The surface this nanobody covers is a stretch of β-strands, with a short piece of loop beside them, on the IPT/TIG domain of contact site A protein from Dictyostelium discoideum.

The target sequence: PTITAVSNGKFGVPTYITITGTGFTGTPVVTIGGQTCDPVIVANTASLQCQFSAQLAPGNSNFDVIVKVGGVPSTGGNGLFKYT

The starting nanobody: QVQLQESGGGLVQAGGSLRLSCAASGTIDRIRASGWYRQAPGKERELVASIFSGGGTFYADSVKGRFTISRDNAKNTVYLQMNSLKPEDTAVYYCAVAFKGKRYSEYGFAYWGQGTQVTVSS

Predicted starting complex, target first:
């Protein structure tokens, strides 16, 4: 799978993430900064949503996003998540 | 185990409105997201709208501004208000629910309803 865009979060509140890309089939597993984003709702093969409840450590402004499909990690998601 | 019962489908003229309901029963305390999908004959099933337990909502571009998803937590029921209906909205509509961390079925949802037919005549 590939990642082309990730919506921004807001620190201190629930974050609902939209991820745009390709190859979103089956039951993807999503992590942001190493923390899970679930549940994951696949809208179609190019779009999914998930709920990100973790708060990532201060001092980093950009975080890696990984979507795994069938154990295969995505490309393109490095540094795409930030708080606004 | 969760059981989902859709209702509210039917035949309606273009420009009209329908409200779909999806009542959940069983082990419902672990539900974290709900969604409505639709499937027309010969087409792939598509997400119409979703709602997360914290209140976040999402809509397909084709229905933005016309459809509204909502949830009544006291009744454990998710609604899809469909306004300004068009013939292209004709499909079987399915509700589905997702649990945190559970990955059993298509599109990440753990349980699906049986579907309800919506037919929009011109």
């Amino acid at each position: 799978p590939t990642i082309t865009a990730v919506s921004n979060g807001k620190f201190g509140v629930p974050t609902y993430i939209t991820i745009t890309g390709t190859g979103f089939t089956g039951t993807p597993v999503v992590t942001i900064g190493g923390q899970t984003c679930d549940p994951v709702i696949v809208a179609n093969t190019a779009s999914l949503q998930c709920q990100f409840s973790a708060q990532l450590a201060p001092g980093n402004s950009n975080f890696d996003v990984i979507v795994k499909v069938g154990g295969v990690p995505s490309t393109g998601g490095n540094g795409l998540f930030k708080y606004t | 185990q969760v059981q989902l019962q859709e209702s509210g489908g039917g035949l309606v003229q273009a420009g009209g409105s329908l409200r779909l309901s999806c009542a959940a029963s069983g082990t419902i305390d672990r539900i974290r997201a709900s969604g409505w999908y639709r499937q027309a004959p010969g087409k792939e099933r598509e997400l119409v709208a979703s709602i997360f337990s914290g209140g976040g909502t999402f809509y397909a571009d084709s229905v933005k501004g016309r459809f509204t998803i909502s949830r009544d937590n006291a009744k454990n029921t998710v609604y899809l208000q469909m306004n300004s209906l068009k013939p292209e909205d004709t499909a079987v509509y399915y509700c589905a629910v997702a649990f945190k961390g559970k990955r059993y079925s298509e599109y990440g949802f753990a349980y699906w309803g049986q579907g309800t037919q919506v037919t929009v005549s011109s």

Residues are numbered sequentially along each chain, not by an antibody scheme. Every effect reported here rests on a computed assessment of a predicted interface, so neither structures nor outcomes are measured. Each step alters the working design, the best binder so far.

May I ask whether R32S+A33L+S50T, in CDR1 and CDR2, is bad news for binding?

Prediction: Yes, very bad news. In the starting binder, R32 rests on target P39, A33 lies against target I41, and S50 hydrogen-bonds to target Q49. The variant cannot be placed reliably, and no single change can be blamed. We stay with the starting design.

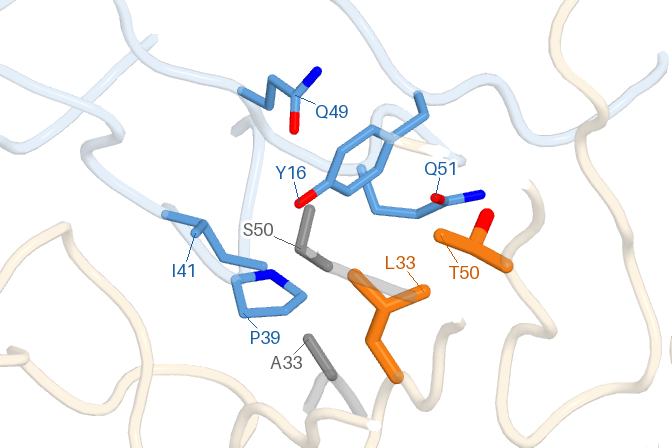
A33L+S50T near target Y16, P39, I41 and Q49, with old side chains gray, new ones orange and target residues blue. The close-ups each come from a single predicted structure, whose polar contacts are dashed; a bond that most other predictions lack is treated as absent in the text.

True or false: with G56R in CDR2, the nanobody binds less well than the working design.

Prediction: False; it binds better. Glycine only grazes target Y16, whereas arginine lays its long side chain against the ring, which plausibly explains the gain. Binder L47 also gains a backbone hydrogen bond with target A43, while binder G54 loses its bond to target Y16 and binder K100 eases off target D38. G56R is carried forward.

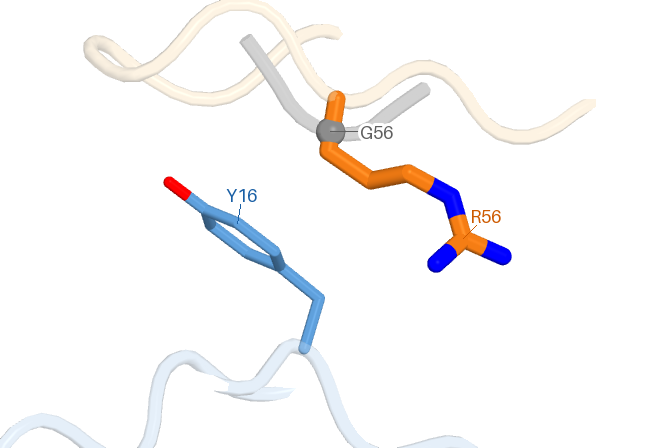
G56R beside target Y16.

Is this binder improved by R56I+A98S+Y104R, in CDR2 and CDR3?

Prediction: It appears not; binding worsens greatly. Isoleucine still covers target Y16, but serine hardly reaches target P39, where alanine sat snugly. Binder position 104 trades contact with target T27 for a salt bridge to target D38, which evidently cannot rescue the combination.

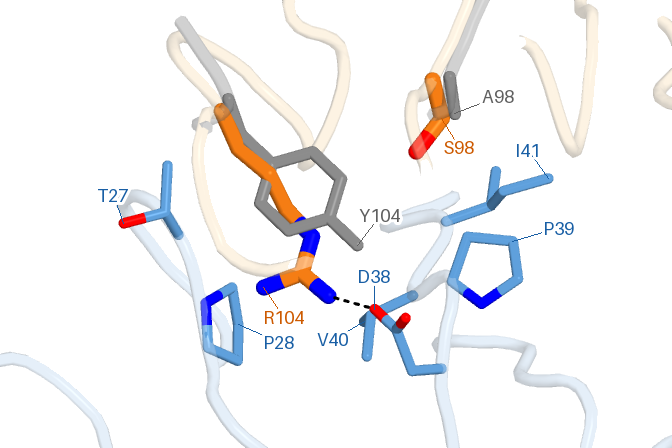
Y104R+A98S near target T27, D38 and P39.

Would you keep the CDR3 variant S105K or drop it?

Prediction: Either way; binding hardly shifts. Lysine, like serine, only brushes target T27, and binder K100 settles back against target D38 to no clear benefit. The working design stands.

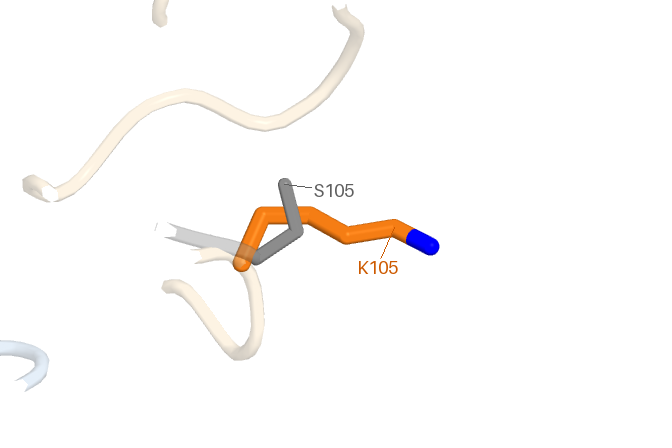
S105K, with no target residue close enough to be drawn.

Relative to the working design, would F58M+F99L raise or lower binding?

Prediction: Lower it, most likely, and by a lot. In CDR2, F58 lies against target Y16 and Q49, while F99 in CDR3 scarcely meets target P39. The variant has no dependable binding position. Losing the more engaged ring is the likelier cause, though this step cannot separate the two.

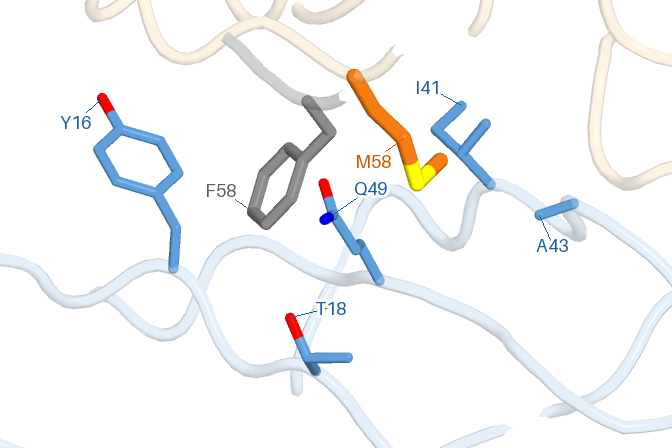
F58M near target Y16, T18 and Q49.

And is F58E, on its own, bad news for binding?

Prediction: Yes, very bad news. No convincing complex forms in the model, and here the change is isolated. A charged carboxylate is presumably a poor substitute for a broad, nonpolar ring against target Y16 and Q49. We keep F58.

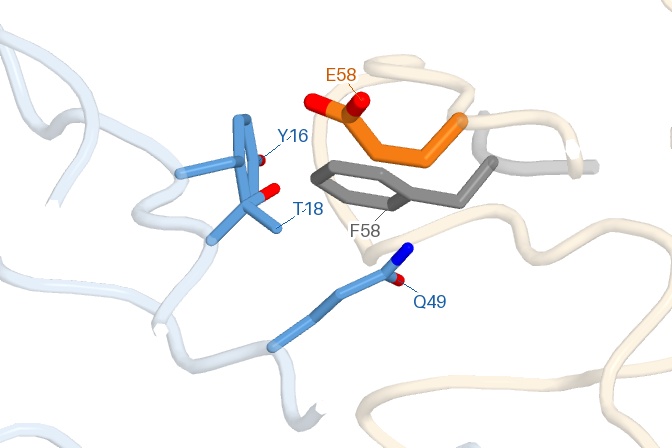
F58E beside target Y16, T18 and Q49.

True or false: G54R+G101I+Y104T, in CDR2 and CDR3, leaves the binder weaker than the working design.

Prediction: True, it binds less well. Arginine, like the glycine before it, only skims the area around target Y16. Isoleucine leans on target D38 in place of a backbone hydrogen bond, and threonine gives up tyrosine's contact with target T27. The whole binder shifts, its A98 leaving target P39 and its Y107 moving from target V42 to V29. Replacing flexible glycines may reshape the loops. None of this is kept.

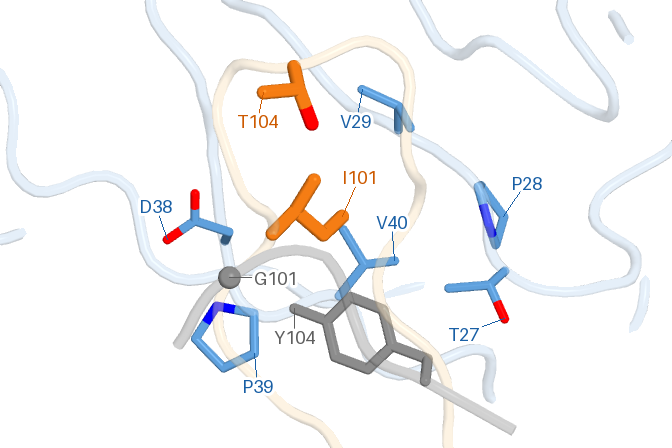
G101I+Y104T near target T27, V29 and D38.

Is the binder improved by K100R in CDR3?

Prediction: It appears not; little changes. Lysine hardly reaches target D38, whereas arginine lies against it, forms a salt bridge with it and hydrogen-bonds to target S53. These added contacts do not explain the flat result, and lysine stays.

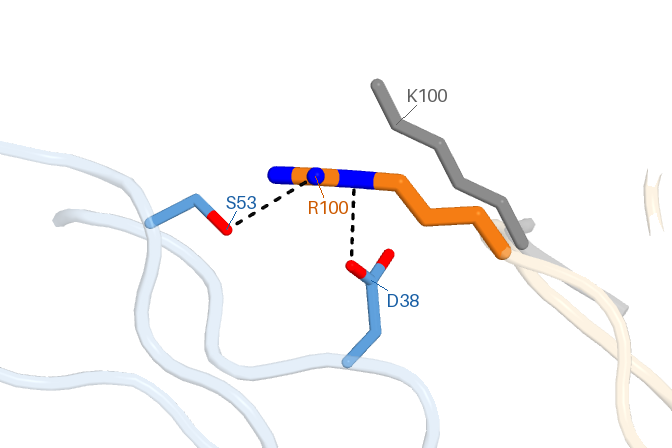
K100R with target D38 and S53.

Would you keep F58A+K100R or drop it?

Prediction: Drop it; binding suffers badly. The variant finds no reliable seat on the target. Since K100R alone is about neutral, the damage points to F58A, whose methyl group probably cannot span target Y16 and Q49 as the ring does.

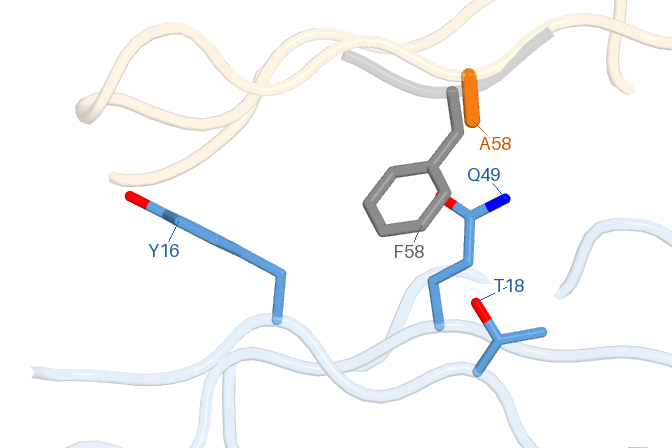
F58A beside target Y16, T18 and Q49.

Would you expect Y104P+S105K, in CDR3, to raise or lower binding?

Prediction: Raise it, most likely. Proline touches target T27 more lightly than tyrosine, and lysine only skirts target G26 and T27, so the local contacts explain little. Elsewhere, binder R32 gains a salt bridge to target D38 and a hydrogen bond to its backbone, while binder A98 loosens from target P39 and binder G101 loses its bond to target D38. S105K alone is about neutral, which suggests that proline reshapes the loop, perhaps with the lysine's help. Both changes are carried forward.

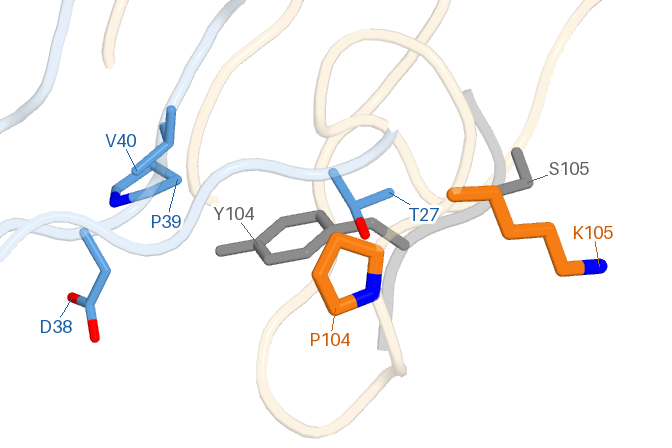
Y104P+S105K near target T27, D38, P39 and V40.

If you don't mind my asking, is Y107F in CDR3 bad news?

Prediction: No, neither good nor bad. Phenylalanine keeps both the side-chain contact and the backbone hydrogen bond with target V42, although a backbone bond to target G26 goes. The hydroxyl seems dispensable, but the working design retains tyrosine.

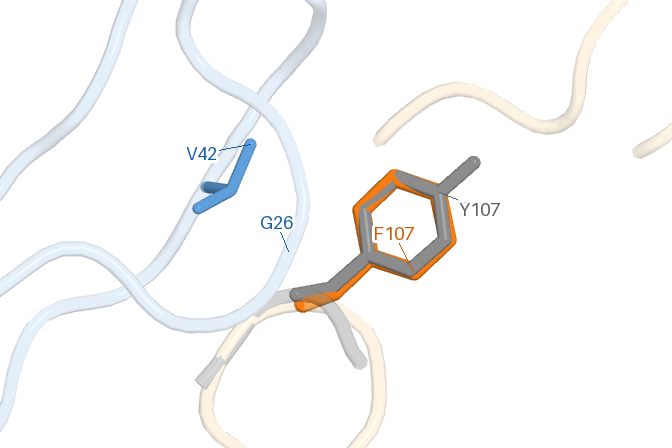
Y107F with target G26 and V42.

True or false: with F52L+Y107D+F109S, the nanobody no longer binds as well.

Prediction: True, it binds far less well. In CDR2, F52 nestles among target Y16, P39, I41, Q49, C50 and Q51, while in CDR3, Y107 covers target V42 and F109 meets target I41. Without these rings no trustworthy arrangement emerges, probably because so much nonpolar surface is gone. Their separate shares are unknown, and the variant is dropped.

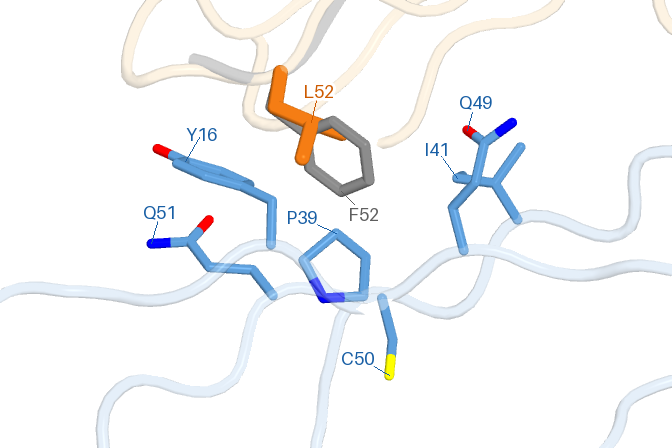
F52L, laid onto the earlier design's pose, among target Y16, P39, I41, Q49, C50 and Q51.

Does A98T in CDR3 improve this binder?

Prediction: It appears not; binding stays about level. Alanine now only grazes target P39 and I41. The larger threonine restores contact with that proline, but this seems to count for little, so alanine remains.

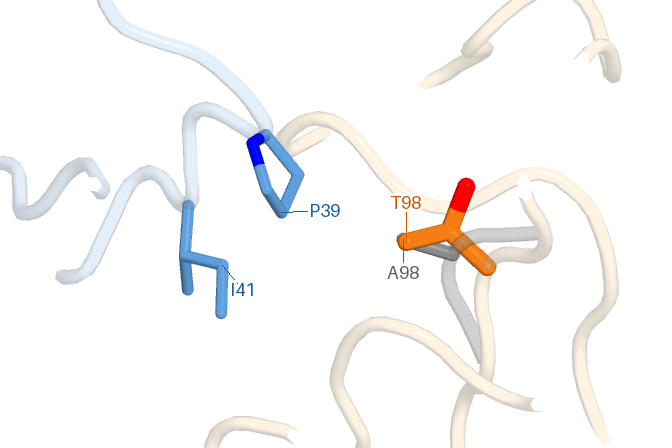
A98T beside target P39 and I41.

Would you keep or drop F52Y+F99D+R103K, in CDR2 and CDR3?

Prediction: Keep it; binding improves. Tyrosine preserves most of phenylalanine's contacts and adds hydrogen bonds to the backbone of target P39, Q49 and C50. Binder positions 99 and 103 have no lasting target contact before or after, so the new hydroxyl is a plausible cause, though it is not isolated. Binder R32 also presses against target D38, the backbone of binder K105 bonds to target T27, and binder S50 replaces A33 against target I41. All three changes join the working design.

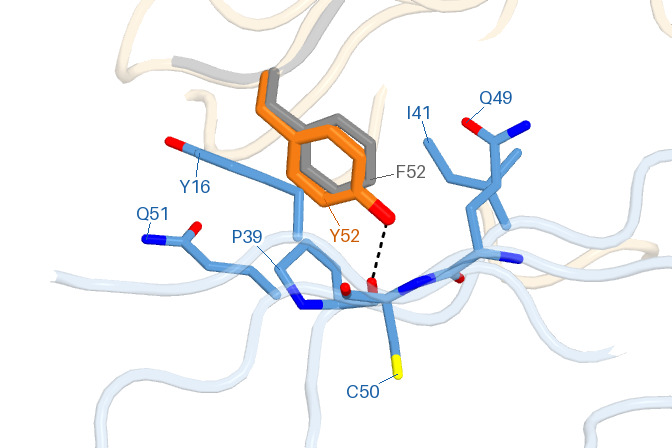
F52Y among target Y16, P39, I41, Q49, C50 and Q51.

Relative to the working design, should R32I+S50L+Y52H raise or lower binding?

Prediction: Lower it sharply, most likely. Isoleucine cannot form arginine's salt bridge to target D38, leucine cannot supply serine's hydrogen bond to target Q49, and histidine is shorter than tyrosine. Any of these could matter, but the variant's placement is too uncertain to read new contacts. We set it aside.

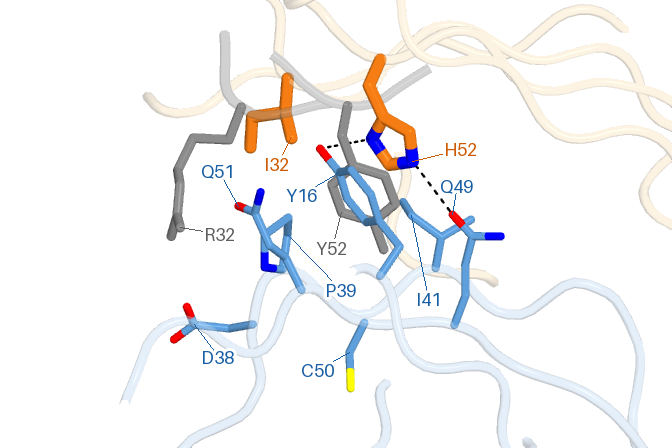
Y52H+R32I near target Y16, D38, P39, I41 and Q49.

May I ask whether Y52H+G108I is bad news for binding?

Prediction: Yes, very bad news, with no well-defined complex. Histidine may fail to reach the target backbone that binder Y52 bonds to, while isoleucine adds bulk in CDR3 where glycine just brushes target V40. Both variants containing Y52H fare badly, but neither tests it alone. The working design stands.

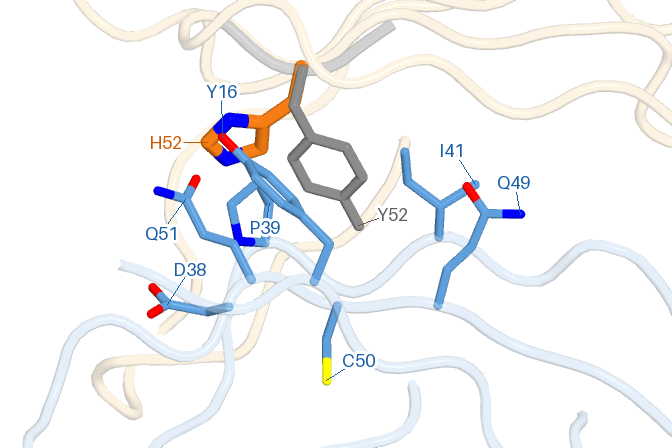
Y52H, laid onto the earlier design's pose, near target Y16, P39, I41, Q49 and C50.

True or false: with R32D in CDR1, the binder falls short of the working design.

Prediction: True, it binds less well. Aspartate still touches target P39 but loses all of arginine's interactions with target D38, and the two negative charges probably repel. Arginine stays.

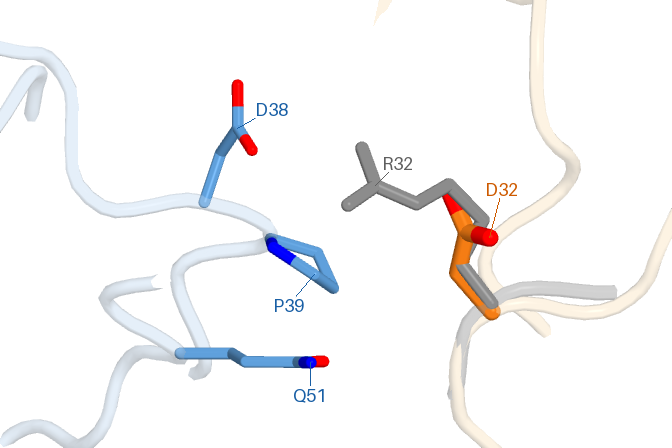
R32D near target D38, P39 and Q51.

The best design overall is therefore F52Y+G56R+F99D+R103K+Y104P+S105K, predicted to bind far better than the start and with a confidently modelled interface.

Its sequence: QVQLQESGGGLVQAGGSLRLSCAASGTIDRIRASGWYRQAPGKERELVASIYSGGRTFYADSVKGRFTISRDNAKNTVYLQMNSLKPEDTAVYYCAVADKGKKPKEYGFAYWGQGTQVTVSS

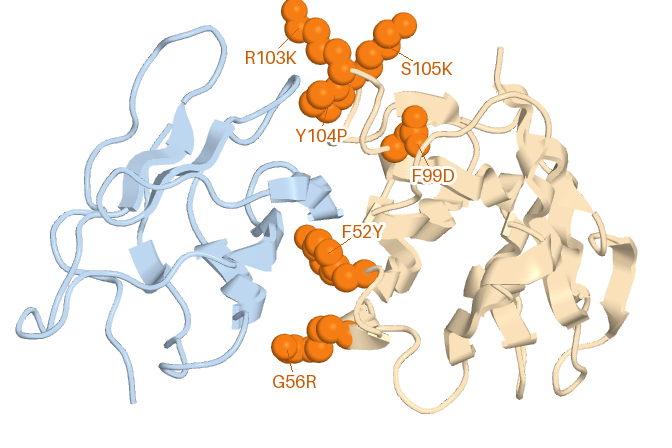
The final complex, with the target pale blue, the binder pale orange and the side chains that differ from the start as orange spheres.

So what does this target want from a binder? The predictions favor aromatic rings over its strands: tyrosine at binder position 52, combining nonpolar contact with hydrogen bonds to the target backbone, and phenylalanine at 58, against target Y16 and Q49. They favor arginine at binder position 56, along target Y16, and at 32, paired with target D38. In CDR3 they favor P104 together with K105 near target T27, and accept either tyrosine or phenylalanine at 107, over target V42. Binder Y37, L47, S50 and F109 complete the modelled interface around target I41, V42, A43 and Q49, though none is tested alone.

The predictions argue against giving up the ring at binder position 58, putting an acid at 32, or replacing several of the main contact residues at once. Nor do they reward every new salt bridge: reaching target D38 from binder position 100 brings no expected gain.